Side-chain chemistry of a minibinder against a bacterial pyrophosphokinase

A surface that mixes hydrocarbon with charge poses a double problem: a binder must cover the nonpolar groups while leaving the polar ones with partners. This site on 2-amino-4-hydroxy-6-hydroxymethyldihydropteridine pyrophosphokinase from Acidobacteriota sets leucines and alanines among histidines, arginines and exposed backbone. All structures and binding effects described here come from computation rather than measurement.

Target sequence: MRVLLGLGGNQGNVAEAFAAALAALAERFPLGECSSLWRSAALGPPQPDYLNAAVLLHVDVHPLRLLAFCHHLEARAGRDRQREIHHGPRPLDLYLLLAESVVVEGPALTLPHPRLGERRFALLPAVEVAPTWRHPRLHATLEELARQLEATPQRCERLGPLPAPPTAATPRNLEQPPRR

Starting binder, 73 residues: MKKKYRELLQLVLDGASPEELVKKARSFGMTDEQLELYLDIVEAYANGIITEELLREYAEDFVRIFAGEEEEQ

This is the structural model for those sequences.
């Protein structure tokens, strides 16, 4: 199945954390399209702006296994869930947004993400990757959902393309056009 | 059925060895697929990657997956 994964972070070298996470994801799951890099205002207490992106994954396991892997990658990036403050800054946040034809409901994982339709920082990168995917509960495409939030006071800016292919250790030995 | 899954959760919280966890899970009739998911969650907890609160949430999600399969017997 295809899964739409969100990336976020606002602590430390976030671009490096994204690159490391994408490389590790690519070794376990084939990558599809990647979004541009975005900047957004953080939710919660005063803290630095977030960087955000989205990626498609081709996943051959239950989404809970993908979630567990994401938690592992977050920890490798220096995330310490034992000591985090609620909505505080973090070095890496990996979150499942939407899966192709799959719905999950549970306290550890709710898929589609329960806040997907409310968060421009998740929708705007997601639209770059899968604009025509339909939200199974909101009965709208991701592009339509993003348009519904245009008037909301959620500051999000597109910064430009991701600076390099997601991984240097993958089967990307063949030259690909540079992304800018 | 929830009782079996509560026993598995308690073994994890008590720090049972991976071998003991596998043996107990198999005795409850876990398939290889279910066991792989269970062990991924246990490893995340044992390595301090997830909190106990998140482990309990994972366990509840896990129960829902199993309950769906057991209803087909």
């Amino acid at each position: 199945m295809r899964v739409l994964l969100g990336l976020g972070g606002n602590q430390g070298n976030v671009a490096e954390a994204f690159a490391a996470a994408l490389a590790a994801l690519a070794e376990r799951f084939p990558l599809g399209e990647c979004s541009s890099l975005w900047r957004s205002a953080a939710l919660g207490p005063p803290q630095p702006d977030y960087l955000n992106a989205a990626v498609l994954l081709h996943v051959d396991v239950h989404p809970l296994r993908l979630l567990a892997f994401c938690h592992h990658l977050e920890a490798r990036a220096g995330r310490d869930r034992q000591r985090e403050i609620h909505h505080g800054p973090r070095p890496l946040d990996l979150y499942l947004l939407l899966a192709e034809s799959v719905v999950v409901e549970g306290p550890a994982l709710t898929l589609p993400h329960p806040r997907l339709g409310e968060r421009r920082f998740a929708l705007l990168p997601a639209v770059e990757v899968a604009p025509t995917w339909r939200h199974p509960r909101l009965h709208a495409t991701l592009e339509e959902l993003a348009r519904q939030l245009e008037a909301t006071p959620q500051r999000c800016e597109r910064l430009g393309p991701l600076p390099a292919p997601p991984t240097a250790a993958t089967p990307r030995n063949l030259e690909q056009p540079p992304r800018r | 059925m929830k009782k079996k899954y509560r026993e598995l959760l308690q073994l994890v919280l008590d720090g049972a060895s991976p071998e003991e966890l596998v043996k107990k899970a198999r005795s409850f009739g876990m398939t290889d697929e279910q066991l792989e998911l269970y062990l991924d969650i246990v490893e995340a907890y044992a390595n301090g990657i997830i909190t106990e609160e998140l482990l309990r949430e994972y366990a509840e999600d896990f129960v829902r997956i199993f309950a769906g399969e057991e209803e087909e017997q």

The binder presents its third and fourth helices and the loop between them. These face the target's helical stretch from L64 to A75, its loop residues H62, R81 and Q82, and its segment from E105 to L109. Each candidate is made from the best design so far, initially the starting binder.

The first candidate carries L11M, in the binder's first helix, where leucine has no lasting contact with the target. If this mutation is made, the binder is predicted to bind about equally well, so it is not kept. Methionine also stays clear of the target. Elsewhere, binder G48 gains a backbone hydrogen bond to target Q82, and binder L54 leaves target A108.

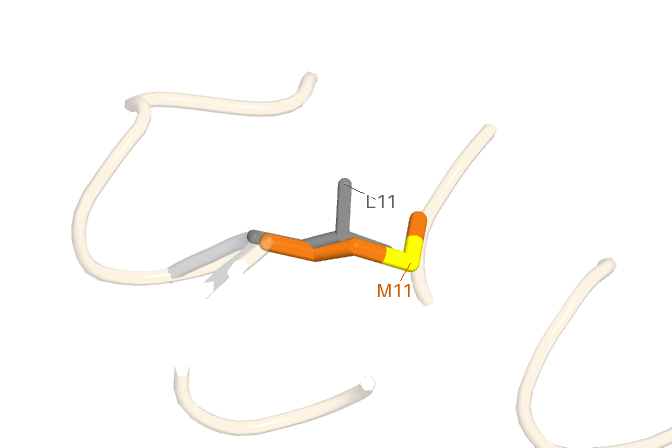
L11M, with no target residue near enough to draw; close-ups show old side chains in gray, new ones in orange and target residues in blue. These views use one predicted model apiece and draw its polar contacts as dashes; the discussion ignores those that don't recur across predictions.

L54F changes a leucine in the fourth helix that rests against target H71 and A108. The model suggests that affinity is far lower than before. No reliable binding arrangement emerges, perhaps because a rigid aromatic ring cannot fit the space that leucine fills.

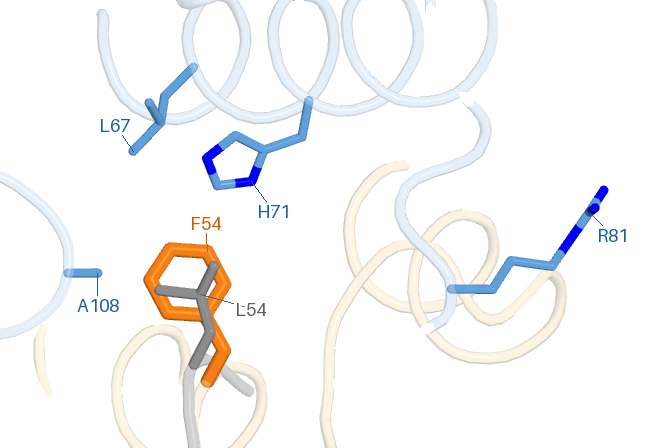
L54F with target L67, H71, R81 and A108.

The next candidate combines T51D and D61H. Loop residue T51 touches target R81 and Q82, while D61, in the fourth helix, meets target L64, G106 and A108 and hydrogen-bonds to the backbone of A108 and L109. Relative to the best design so far, this candidate is predicted to bind far worse. The binder cannot be placed with confidence. Histidine may be a poor substitute for a carboxylate facing backbone amides, but either mutation could be responsible.

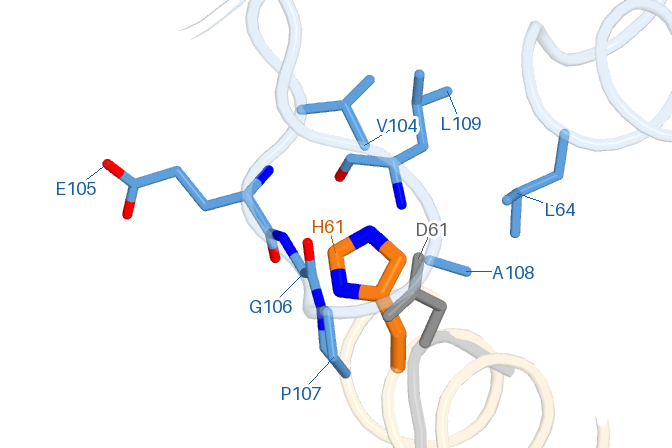
D61H, overlaid on the earlier pose, with target L64 and V104 to L109.

R64Y replaces a fourth-helix arginine that hydrogen-bonds to the backbone of target E105. Once it is in the sequence, affinity is expected to be much lower. The pose becomes uncertain, plausibly because tyrosine lacks arginine's flexible reach toward a backbone carbonyl.

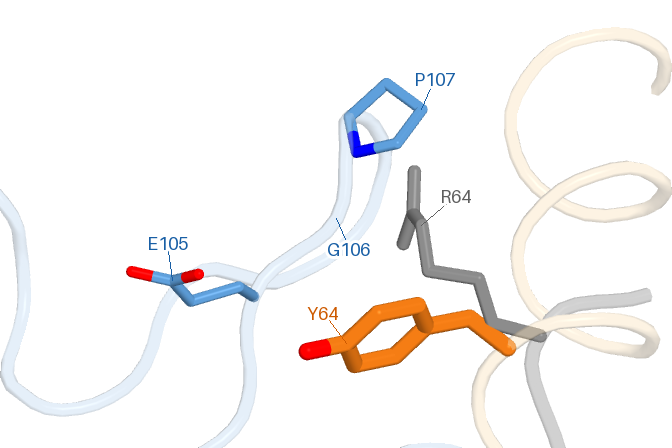
R64Y, overlaid on the earlier pose, with target E105, G106 and P107.

L54N puts an amide in place of the leucine lying against target H71 and A108. In the prediction, it greatly weakens the association, and no dependable complex forms. Asparagine is near leucine in size but polar, so together with L54F it suggests that both shape and nonpolar character matter here.

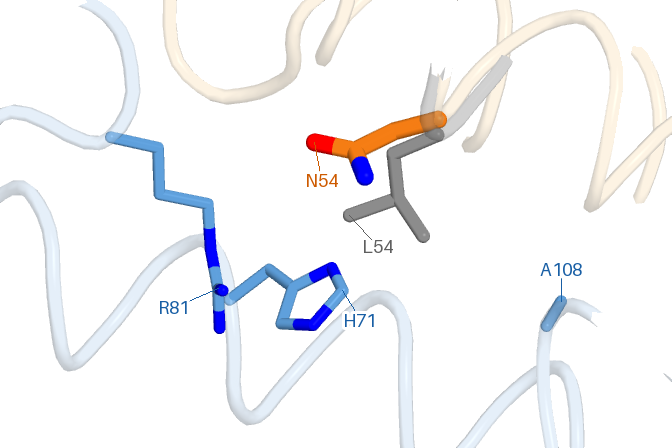
L54N with target H71, R81 and A108.

Y58M alters the middle of the fourth helix, where tyrosine contacts target L64, L67, A68, H71 and A108 and hydrogen-bonds to H71 and the backbone of A68. If it is made, the binder is predicted to bind far worse. The model settles on no clear placement. Methionine supplies neither a broad ring nor a hydroxyl, and probably cannot replace this combination of packing and hydrogen bonding.

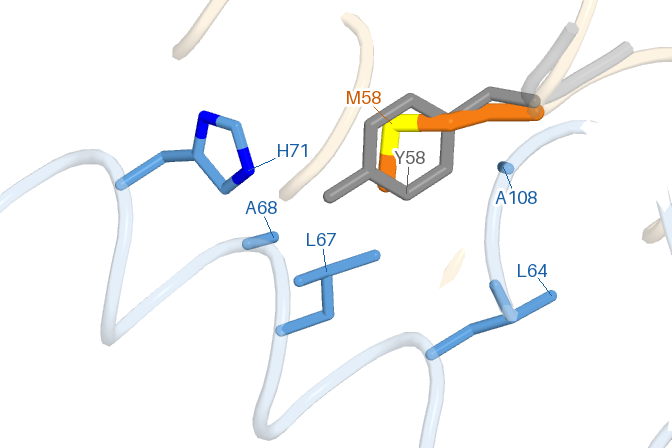
Y58M with target L64, L67, A68, H71 and A108.

I50M and R64W come together. Loop residue I50 touches target H71 and makes a backbone hydrogen bond to Q82, while binder R64 bonds to the backbone of target E105. The model suggests that the pair leaves affinity far lower, with no trustworthy pose. Another aromatic at position 64 echoes R64Y, although the contribution of I50M cannot be separated.

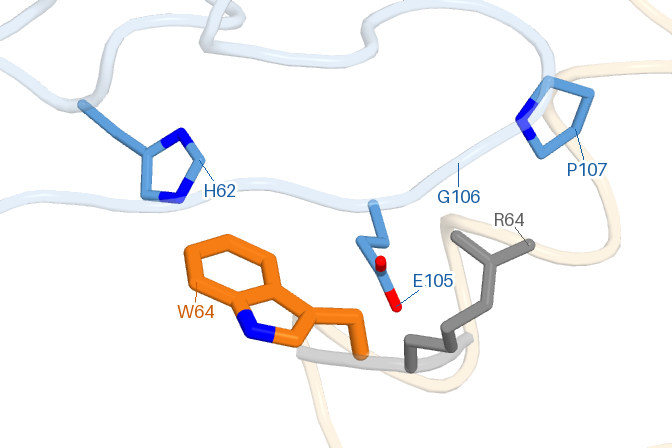
R64W, overlaid on the earlier pose, with target H62, E105, G106 and P107.

I49N and I50N change neighboring loop isoleucines, the first lying against target H71, H72 and A75, the second meeting H71 and Q82. Relative to the best design so far, this candidate is expected to bind much worse. Its position on the target is unresolved. The amides likely remove a nonpolar cover from the target helix, though neither is tested alone.

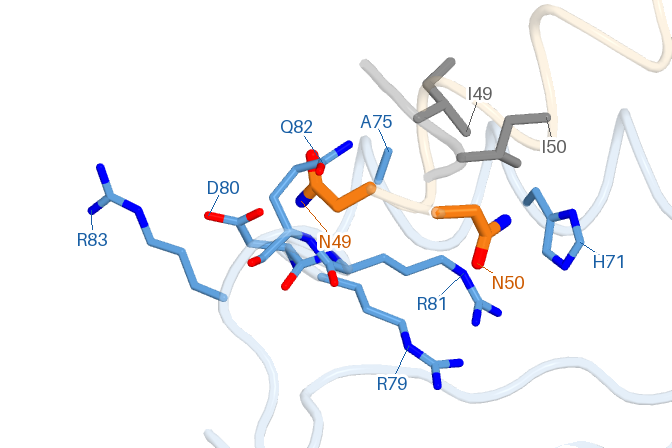
I49N and I50N, overlaid on the earlier pose, with target H71, A75 and R79 to R83.

E36L replaces a third-helix glutamate that forms a salt bridge with target R65. Once it is in the sequence, predicted affinity is far lower, and no convincing complex is found. A purely nonpolar side chain may be a poor neighbor for the arginine's charged tip.

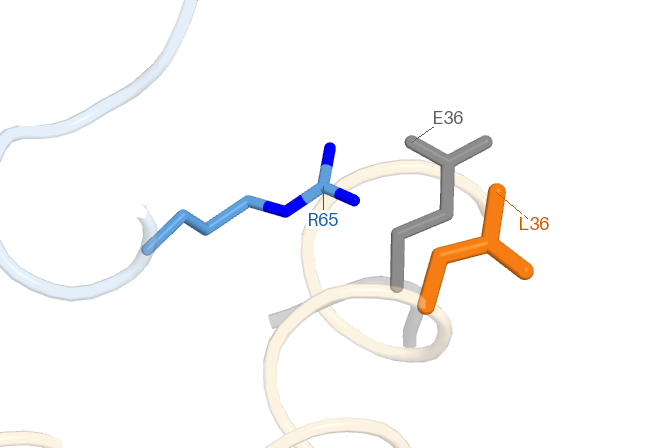
E36L, overlaid on the earlier pose, with target R65.

D40N and D61P remove two binder carboxylates. D40, in the third helix, pairs with target R65, and D61 bonds to the backbone of target A108 and L109. Together the mutations greatly weaken the modelled association and leave the pose undetermined. Asparagine cannot form the salt bridge and proline tends to disrupt helices, so either could account for the result.

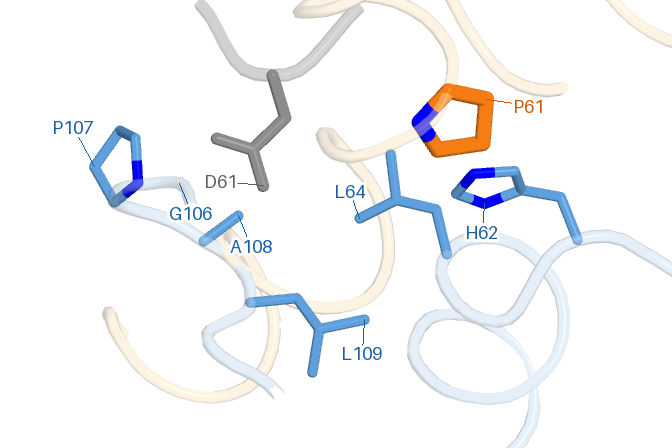
D61P, overlaid on the earlier pose, with target H62, L64 and G106 to L109.

L54M and E57K both lie in the fourth helix, where L54 touches target H71 and A108, and E57 touches P107 and A108. If both are made, the binder is predicted to bind far better, and this becomes the best design so far. M54 keeps H71 and exchanges A108 for R81, while K57 retains the glutamate's partners. Flexible, nonpolar methionine may fit where phenylalanine and asparagine do not, but the gain belongs to the pair. Binder G48 also bonds to target Q82, as it does with L11M without apparent benefit.

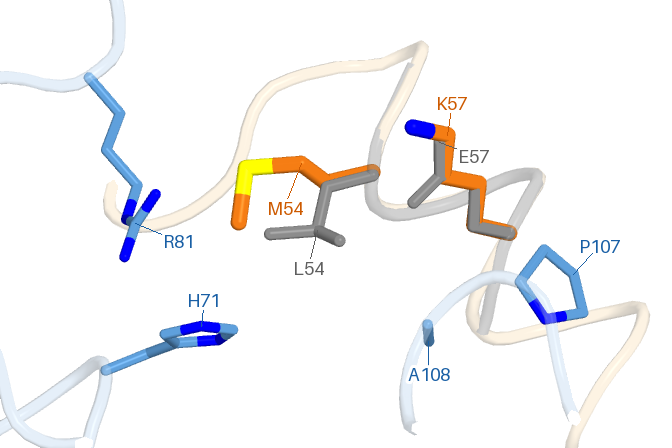
L54M and E57K with target H71, R81, P107 and A108.

E36T shortens the third-helix residue that forms a salt bridge with target R65. The model suggests that affinity stays about where it was, and E36 is retained. Threonine touches R65 without a salt bridge, so that bridge seems dispensable in this design. Its small size or polarity may explain the contrast with leucine, although E36L is made in an earlier sequence.

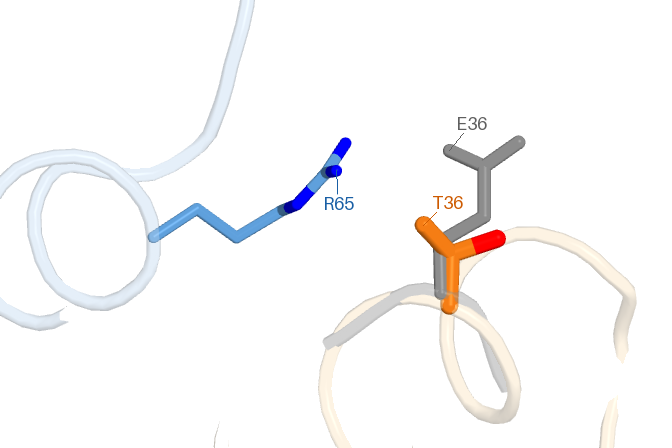
E36T with target R65.

A44L enlarges a third-helix alanine that only grazes target H72. Relative to the best design so far, this candidate is predicted to bind better, and the mutation is carried forward with M54 and K57. Leucine reaches target A68, H71 and H72, while binder E43 loses its contact with H72. The added hydrocarbon likely fills space that alanine leaves open against the target helix.

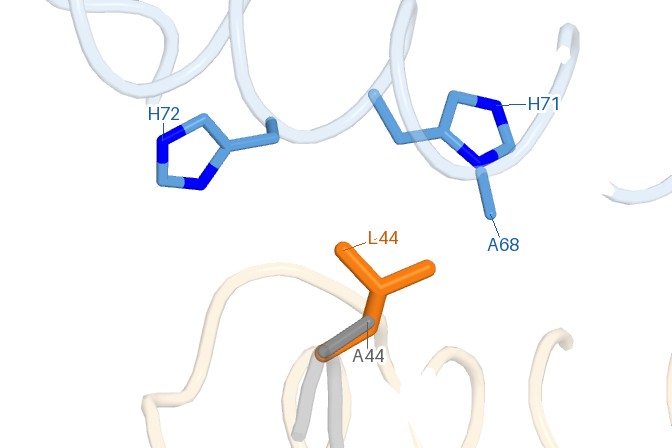
A44L with target A68, H71 and H72.

D40N is next paired with D61K, changing the aspartates that engage target R65 and the backbone of target A108 and L109. Once both are in the sequence, affinity is expected to be far lower. The model offers no credible pose. Lysine cannot accept hydrogen bonds from backbone amides, but the lost charge at position 40 may matter as well.

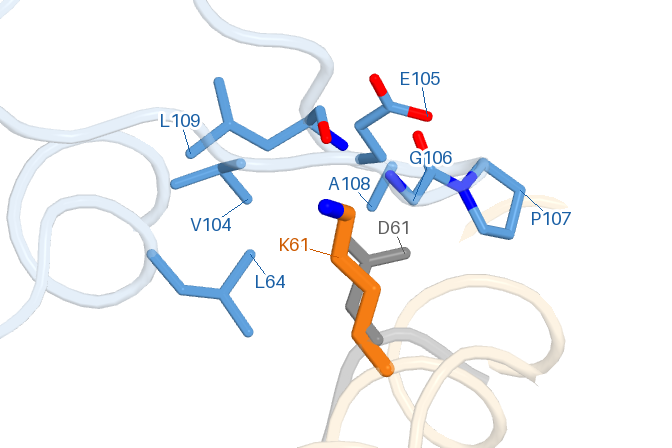
D61K, overlaid on the earlier pose, with target L64 and V104 to L109.

L37M changes a third-helix leucine nestled against target L64 and R65. It is predicted to weaken the association greatly. Methionine touches target H62 instead, and binder Y58 loses its packing against target A68. Leucine's branched shape may help seat the binder, so a substitution accepted at position 54 need not transfer here.

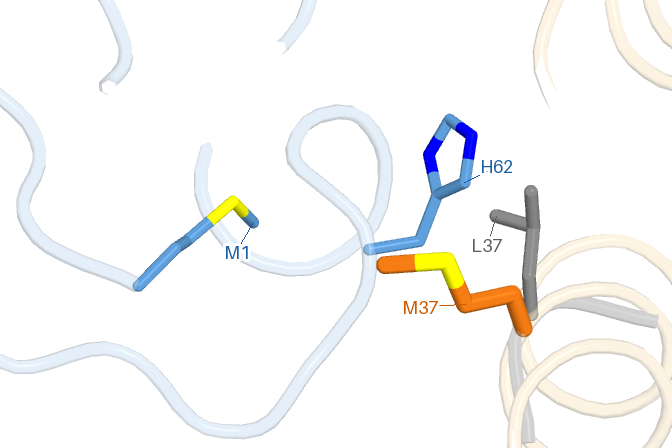
L37M, with the earlier binder overlaid on the new pose, and target M1 and H62.

E60K reverses the charge of a fourth-helix residue beside target P107. If it is made, the binder is expected to bind far worse. Lysine still touches P107, and binder D61 now does too. However, binder I50 loses its hydrogen bond to target Q82, M54 leaves target H71, and binder R64 leaves target G106. Repulsion from the binder's nearby K57 and R64 might disturb the helix, but the local contact does not explain these losses.

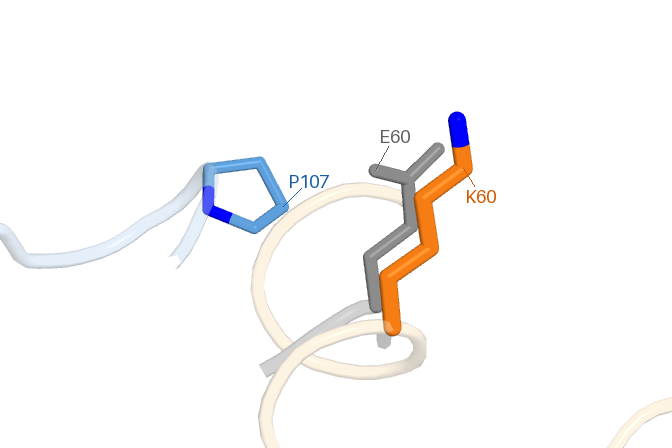
E60K with target P107.

E60M gives the same glutamate beside target P107 a neutral replacement. The model suggests that affinity is essentially unchanged, and E60 stays. Methionine keeps the P107 contact, while binder R64 loses its contact with target G106. The comparison with lysine suggests that avoiding a positive charge matters more here than keeping a negative one.

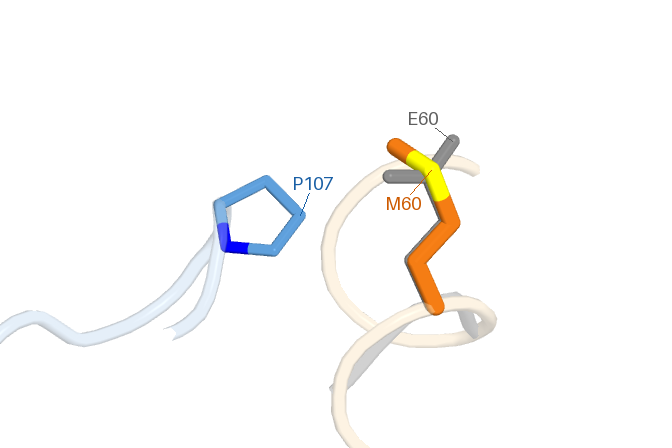
E60M with target P107.

L44F and D61E enlarge two binder residues: L44, which contacts target A68, H71 and H72, and D61, which meets target L64 and G106 and bonds to the backbone of A108 and L109. Relative to the best design so far, this candidate is predicted to bind far worse. E61 keeps those interactions and adds P107, but F44 loses H71. Binder D40 also loses its salt bridge with target R65, and I49 leaves target H71 and H72. The ring may crowd the interface, although the longer acid could equally shift the binder.

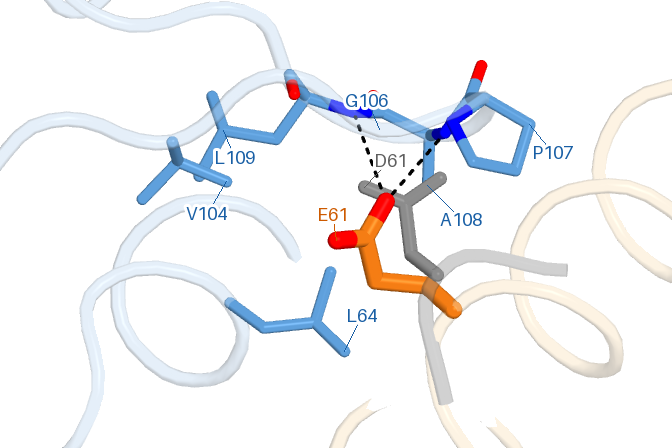
D61E with target L64, V104 and G106 to L109.

The best design overall carries A44L, L54M and E57K. It has a confidently modelled interface and is predicted to bind far better than the starting binder.

Final sequence: MKKKYRELLQLVLDGASPEELVKKARSFGMTDEQLELYLDIVELYANGIITEEMLRKYAEDFVRIFAGEEEEQ

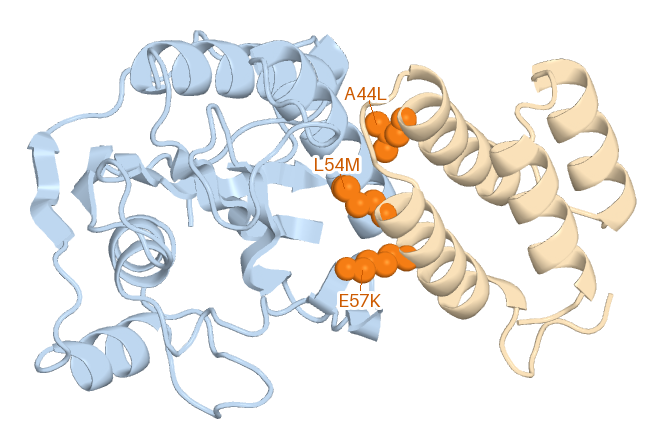
The final complex, with the target in pale blue, the binder in pale orange and side chains that differ from the start as orange spheres.

The predictions favor a closely fitted nonpolar surface over the target's helix. On the binder, this means tyrosine at 58 for both packing and hydrogen bonding, leucine at 37 against target L64 and R65, and leucine at 44 against target A68, H71 and H72. The loop isoleucines at 49 and 50 extend that cover, and methionine at 54 is favored in combination with lysine at 57. Around this core, the predictions favor arginine at 64 toward the backbone of target E105, aspartate at 61 toward that of A108 and L109, and aspartate at 40 toward target R65, although neither aspartate is changed in isolation.

Binder position 36 tolerates threonine and position 60 tolerates methionine, without predicted gain. The predictions disfavor phenylalanine or asparagine at 54, methionine at 37 or 58, tyrosine at 64, leucine at 36 and lysine at 60. Evidence from paired mutations also counsels against a more polar loop at 49 and 50, tryptophan at 64, and enlarging 44 and 61 together.